The target is peptidoglycan L,D-endopeptidase MepK from Escherichia coli O6:H1.

Target sequence: TLSTPRPRILTLNNLHTGESIKAEFFDGRGYIQEELAKLNHFFRDYRANKIKSIDPGLFDQLYRLQGLLGTRKPVQLISGYRSIDTNNELRARSRGVAKKSYHTKGQAMDFHIEGIALSNIRKAALSMRAGGVGYYPRSNFVHIDTGPARHW

Starting nanobody, numbered sequentially along the chain: EVQLVESGGGLVQPGGSLTLSCAASGFTFSYEHMAWYRQAPGKKRELVAGISTSGSGDYMDSVKGRFTISRDNAKNSVYLQMNSLRAEDTAVYYCATALLLHGRYLRVWGQGTLVTVSS

Modelled complex:
């Protein structure tokens, strides 16, 4: 077998809504659209209650990242999709929001994993060279996205 | 100091209705997603309903069509209208929100209000 694609499963808690999900979004042969729809709802803009299709590559990045970290612990989601209106409102309150443009495209997430040092999450994410990586130790999260490889 | 104070619980017959209220203080209420949870004796606390900052609600399956969550940002209050109550709705109901406190996201709870559905 040149590749032995396995089912890809994510388990997450949403720190803002209190929701939890376990989703097998890839069955070994292809993405499972019903499971992606559940993840899209889970990752929705919780402030506006608006849903956008999330780039499945983001879920693949997260799955690969957990493999590198050797963890099955649920991912603690802080932020997923942000509607344009939500992003603009946050930018009006903070000078640092401009780097969150991939959140408005459904291509980014902010998260941590309990019991895993945030610096280790950052190192694993950087090693993948799969997109943007942001490090926010004061707010206890790492940002990843499916844009060009870069970090901050 | 962050506070959430629930009220409106009581004893009601099956099929009856109650409205729960939660008064919030100590944070910018209009910025925050709000939720109702419940905990029956001997069971884990479970999410019942959540409401976006714009007033759009989401519900667990077992309460859809019977419960309605709402908010009044001017009064810093969130409400749960409970209709067609059943015995399995008996629980302590808690208002909750997640806030960033000292660099960590923490869920803040009220003291709870008891709802008893019994004939």
């Amino acid at each position: 077998t040149l590749s032995t694609p396995r089912p890809r499963i994510l388990t997450l808690n949403n720190l803002h809504t209190g929701e939890s999900i376990k989703a097998e979004f890839f069955d070994g042969r292809g993405y499972i659209q019903e499971e992606l729809a559940k993840l899209n709802h889970f990752f929705r803009d919780y402030r506006a209650n608006k849903i956008k299709s999330i780039d499945p590559g983001l879920f693949d990045q997260l799955y690969r990242l957990q493999g590198l970290l050797g963890t099955r612990k649920p991912v603690q989601l802080i932020s997923g999709y942000r509607s344009i209106d939500t992003n603009n409102e946050l930018r009006a309150r903070s000078r640092g929001v401009a780097k969150k443009s991939y959140h408005t495209k459904g291509q980014a997430m902010d998260f941590h994993i309990e019991g895993i040092a945030l610096s280790n999450i950052r190192k694993a994410a950087l090693s993948m060279r799969a997109g943007g990586v942001g490090y926010y130790p004061r707010s206890n999260f790492v940002h990843i996205d499916t844009g060009p490889a870069r970090h901050w | 100091e962050v506070q959430l104070v629930e009220s409106g619980g009581g004893l009601v017959q099956p099929g009856g209705s109650l409205t729960l209220s939660c008064a919030a203080s100590g944070f910018t209420f209009s910025y925050e997603h709000m939720a109702w949870y419940r905990q029956a004796p001997g069971k884990k606390r479970e999410l019942v309903a959540g409401i976006s900052t714009s007033g759009s609600g989401d519900y667990m399956d077992s309460v859809k069509g019977r419960f309605t969550i709402s908010r009044d940002n001017a009064k810093n209050s969130v409400y749960l209208q409970m209709n067609s109550l059943r015995a399995e709705d008996t629980a302590v109901y808690y208002c909750a929100t997640a806030l960033l406190l000292h660099g960590r996201y923490l869920r803040v709870w009220g003291q709870g209000t008891l709802v008893t559905v019994s004939s």

Every structure and verdict here comes from computation rather than measurement.

## H33Y

The binder's H33, in CDR1, rests against target T17 and Y46. Is the H33Y mutant better, worse or tied with the starting design?

Probably worse, by prediction, so the start remains the parent, the design each new mutant is built from and compared with. Tyrosine touches the same two residues. Binder T53 loses some contact with target R47, while binder S52, G57 and R104 gain polar contacts, leaving no clear cause.

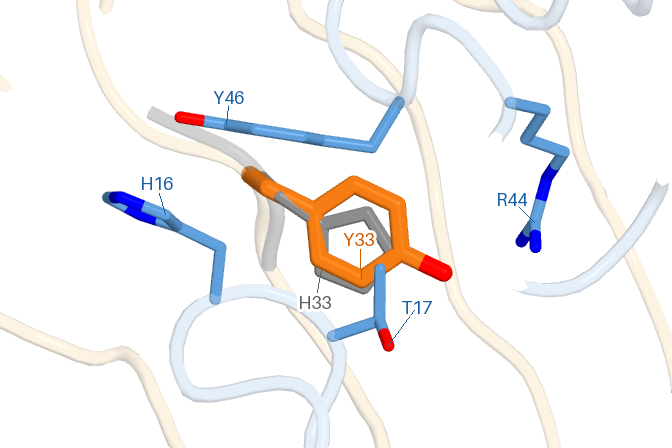
H33Y, with the old side chain gray, the new one orange, and target H16, T17, R44 and Y46 blue. Here and below, any dashes link polar atoms that lie close in one sampled model; some don't hold up in repeat predictions, and the text doesn't count them.

## Y31F+D58T

Binder Y31 leans on target R93, while D58 in CDR2 hydrogen-bonds to target H41 and forms a salt bridge with R44. What is the call on Y31F+D58T: keep, cut or indifferent?

Keep; predicted binding improves slightly, and this becomes the parent. F31 nestles against target R47 and the helix residues E89, L90 and R93, and its backbone hydrogen-bonds to R47. T58 only grazes target E19 and R44. Binder E32 gains a salt bridge to target R47, and binder A98 meets target L15 and H16. Losing the hydroxyl may let the ring settle closer, but this mutant cannot separate the two changes.

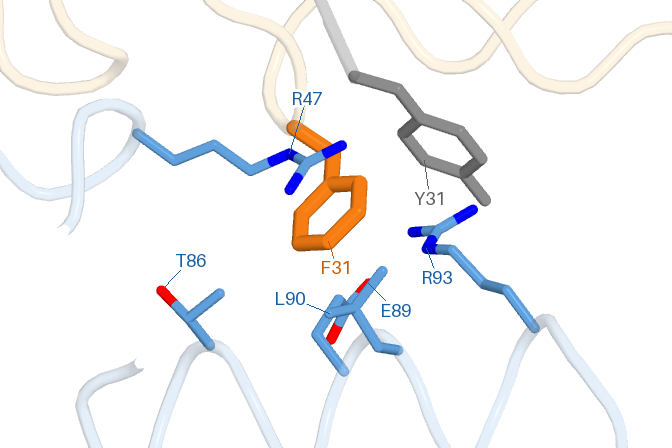
Y31F beside target R47, T86, E89, L90 and R93.

## R107H

In the binder's CDR3, R107 hydrogen-bonds to the backbone of target L15. Is R107H neutral for binding?

No, it is predicted to be detrimental, and R107 stays. Histidine keeps the bond and lies against L15, but binder A98 loses contact with that residue, as does framework L47 with target E19. Arginine's reach or positive charge may suit the site better.

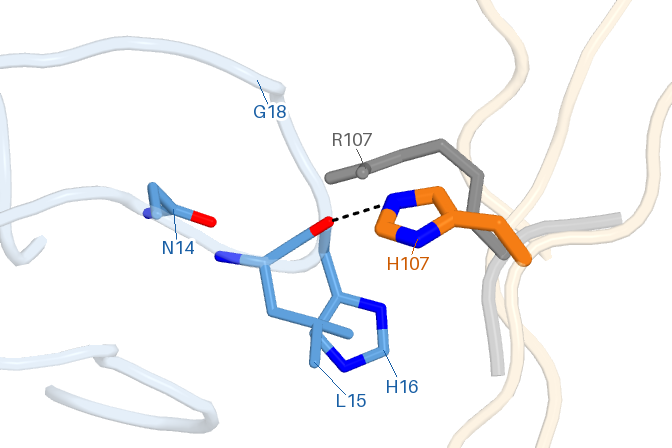
R107H with target N14, L15, H16 and G18.

## F31Y

Binder F31 sits among target R47, E89, L90 and R93. Does F31Y rate as better, worse or a tie?

Worse, as modelled, so the parent stands. Tyrosine touches only R93, and both the backbone bond and binder E32's salt bridge to target R47 disappear. This isolates a benefit of phenylalanine in this parent, perhaps because a hydroxyl is awkward to fit against the helix.

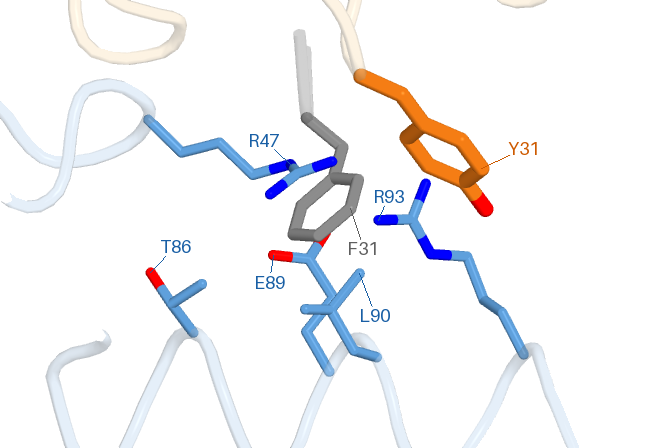
F31Y with target R47, T86, E89, L90 and R93.

## H33Y alongside F31 and T58

Binder H33 still lies against target T17 and Y46. In this parent, is H33Y one to keep, cut or shrug at?

Keep; computed binding improves slightly, and Y33 is carried forward. Tyrosine has the same partners, while binder E32's salt bridge and A98's packing are lost, so the contacts do not explain the gain. The effect of this change seems to depend on the rest of the binder.

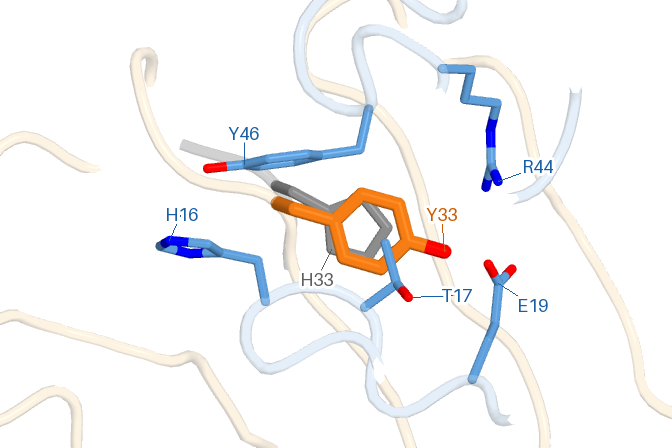
H33Y with target H16, T17, E19, R44 and Y46.

## F31Y alongside Y33

With Y33 in place, binder F31 still contacts target R47, E89, L90 and R93. Is F31Y a neutral change here?

Yes, it is predicted to be about neutral, and the parent keeps F31. Tyrosine again touches only R93, so a shorter list of contacts need not mean a poorer result. Phenylalanine's edge over tyrosine apparently varies with its neighbours.

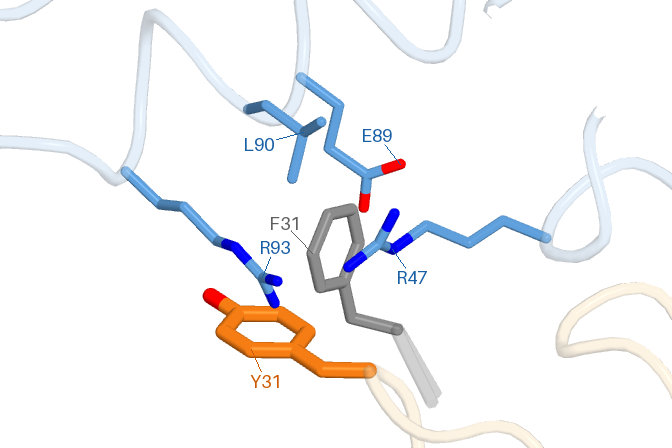
F31Y beside target R47, E89, L90 and R93.

## F31E

F31E puts an acid in place of the binder ring that spans target R47 and the helix carrying R93. Better, worse or a tie?

Worse, in the prediction, and F31 stays. Glutamate lies along target R93 and forms a salt bridge with it, but gives up R47, E89 and L90. An ion pair probably cannot replace the ring's broad surface.

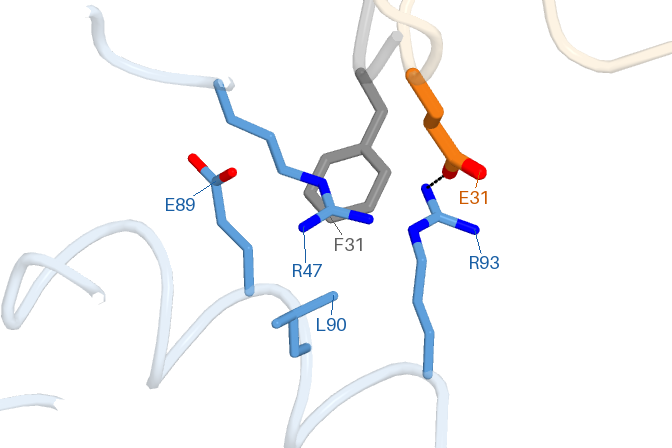
F31E with target R47, E89, L90 and R93.

## L101I

Binder L101, in CDR3, has no lasting contact with the target. Where does L101I land: keep, cut or indifferent?

Indifferent; predicted binding is essentially flat, and the parent is unchanged. Isoleucine finds no steady partner either, which likely explains the tolerance, although binder F31 loses its packing against target R47 and L90.

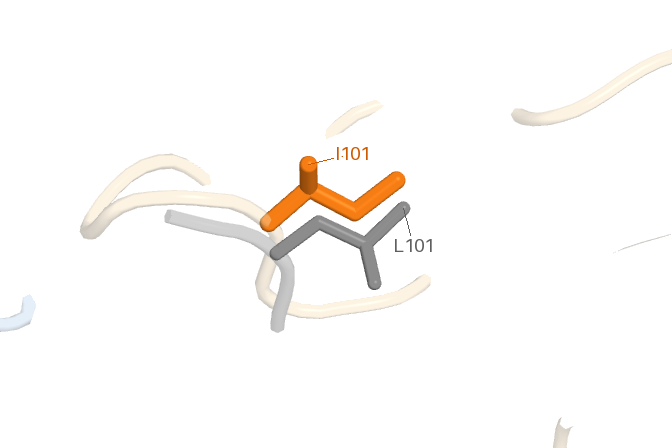
L101I, with no target residue near enough to draw.

## F31G+Y33H

Binder F31 covers target R47, E89, L90 and R93, while binder Y33 meets target T17 and Y46. Is F31G+Y33H neutral?

No, it is predicted to be highly detrimental and is dropped. G31 retains the backbone bond to target R47 but has no side chain to pack, while H33 keeps tyrosine's partners. The missing ring at 31 is a plausible cause, though the glycine is not tested alone.

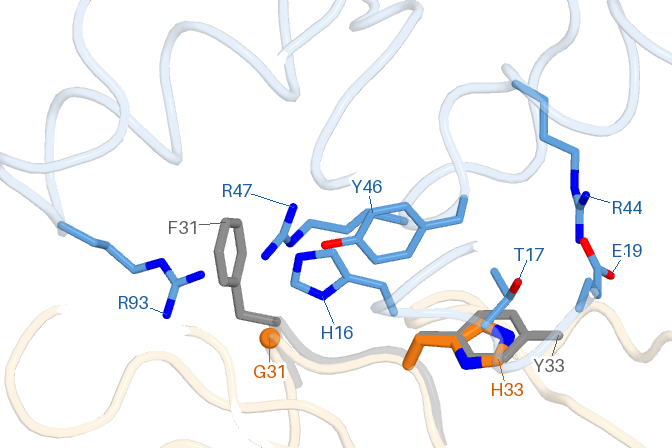
F31G+Y33H with target H16, T17, E19, R44, Y46, R47 and R93.

## T58H

Binder T58 only brushes target E19 and R44. Which tag fits T58H: better, worse or tie?

Slightly better, as computed, making this the new parent. Histidine hydrogen-bonds to target N49. Binder E32 regains its salt bridge with target R47, and binder A98 its contact with target L15 and H16. The longer polar side chain may reach a partner that threonine cannot.

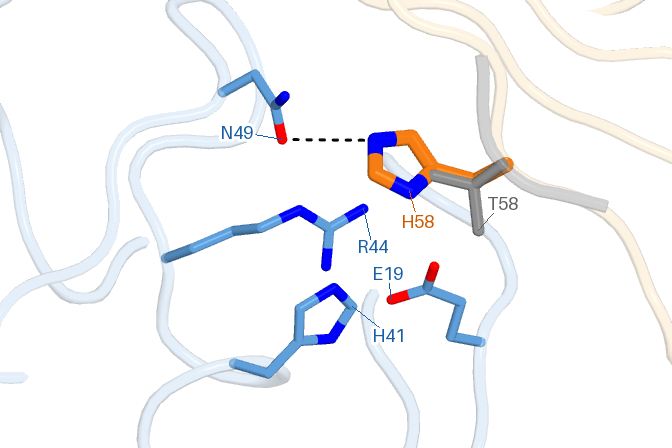
T58H with target E19, H41, R44 and N49.

## S54V

Binder S54, in CDR2, sits at the fringe of target R47 and A48. Keep S54V, cut it, or call it indifferent?

Keep; modelled binding improves slightly, and V54 joins the parent. Valine makes only glancing contact with those residues and target N49. A little extra nonpolar surface may help, but the contacts offer no firm explanation.

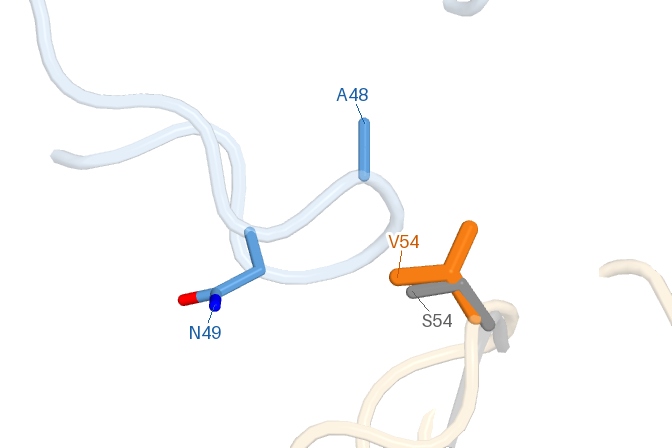
S54V beside target A48 and N49.

## Y33H+R107E

Binder Y33 rests on target T17 and Y46, and binder R107 bonds to the backbone of target L15. Does Y33H+R107E leave binding unchanged?

No, predicted binding is far worse, and the parent stands. The mutant has no reliable placement on the target, so its contacts cannot be read. Glutamate reverses the charge at 107 and cannot donate arginine's hydrogen bond, which may matter, but Y33H could contribute too.

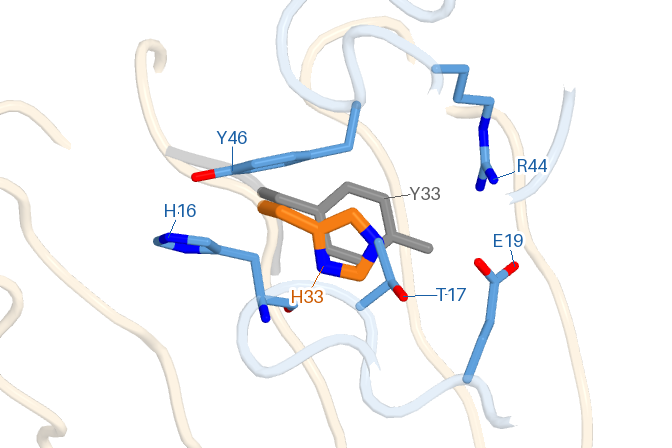
Y33H with target H16, T17, E19, R44 and Y46.

## H58N+R107D

Binder H58 hydrogen-bonds to target N49, and binder R107 to the backbone of target L15. Is H58N+R107D better, worse or a tie?

Far worse, by prediction, so neither change is kept. The modelled arrangement is again too uncertain to assign contacts. Both mutants with an acid at 107 fare badly, suggesting that negative charge is unwelcome there, though neither isolates it.

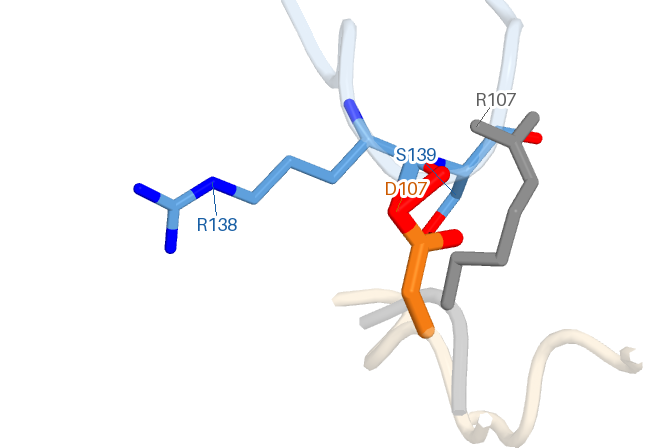
R107D, with the old binder laid onto the new pose, and target R138 and S139.

## F31K

Binder F31 lies against target R47, E89, L90 and R93. What is the verdict on F31K: keep, cut or indifferent?

Cut; predicted binding worsens greatly. Lysine contacts target E89 and forms a salt bridge with it, but loses the ring's other partners. Binder T28 lets go of target R93, and binder E32 switches its salt bridge from target R47 to R93. As with glutamate, charge pairing seems a poor substitute for aromatic packing.

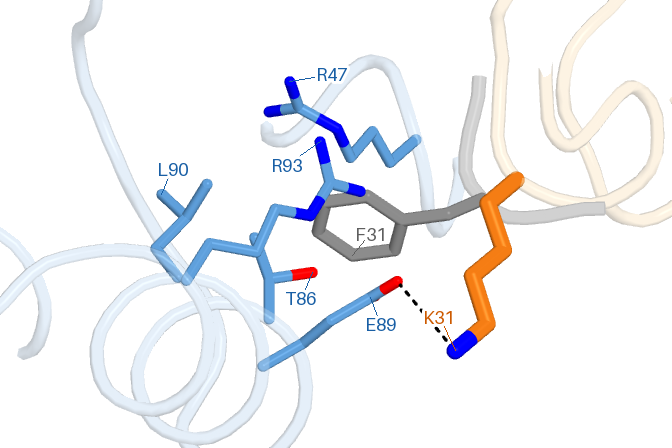
F31K with target R47, T86, E89, L90 and R93.

## What does MepK want from a binder?

The best design carries Y31F+H33Y+S54V+D58H. Its modelled interface is confident, and its slight gains add up to far better predicted binding than the start.

Final sequence: EVQLVESGGGLVQPGGSLTLSCAASGFTFSFEYMAWYRQAPGKKRELVAGISTVGSGHYMDSVKGRFTISRDNAKNSVYLQMNSLRAEDTAVYYCATALLLHGRYLRVWGQGTLVTVSS

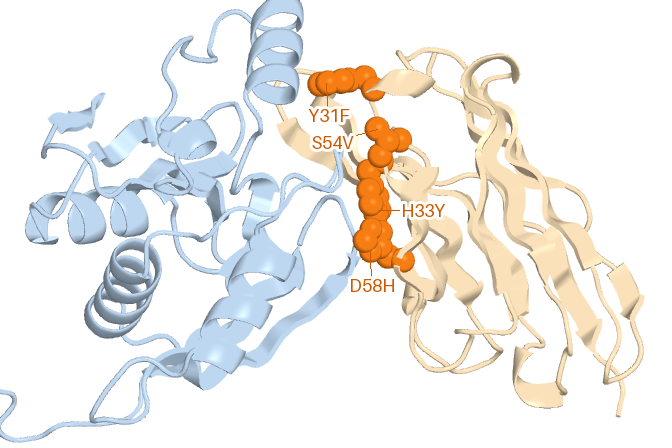
The final complex, with the target pale blue, the binder pale orange and the side chains that differ from the start as orange spheres.

The predictions favor an aromatic ring at binder position 31, preferably phenylalanine, spanning target R47 and the helix at E89, L90 and R93. They favor arginine at 107, bonded to the backbone of target L15. Smaller preferences are histidine at 58 facing target N49, valine at 54, and tyrosine at 33 against target T17 and Y46, which helps only after the changes at 31 and 58.

Positions never varied also carry the modelled interface. Binder T28 holds target R93, binder E32 and T53 engage target R47, and binder S56 bonds to target N49. In CDR3, G103 bonds to target S139 and Y105 lies against target L15, H16 and I78.

The predictions argue against either charge at 31 and against histidine at 107. Glycine at 31 and acids at 107 also look unfavorable, though that evidence comes only from paired changes.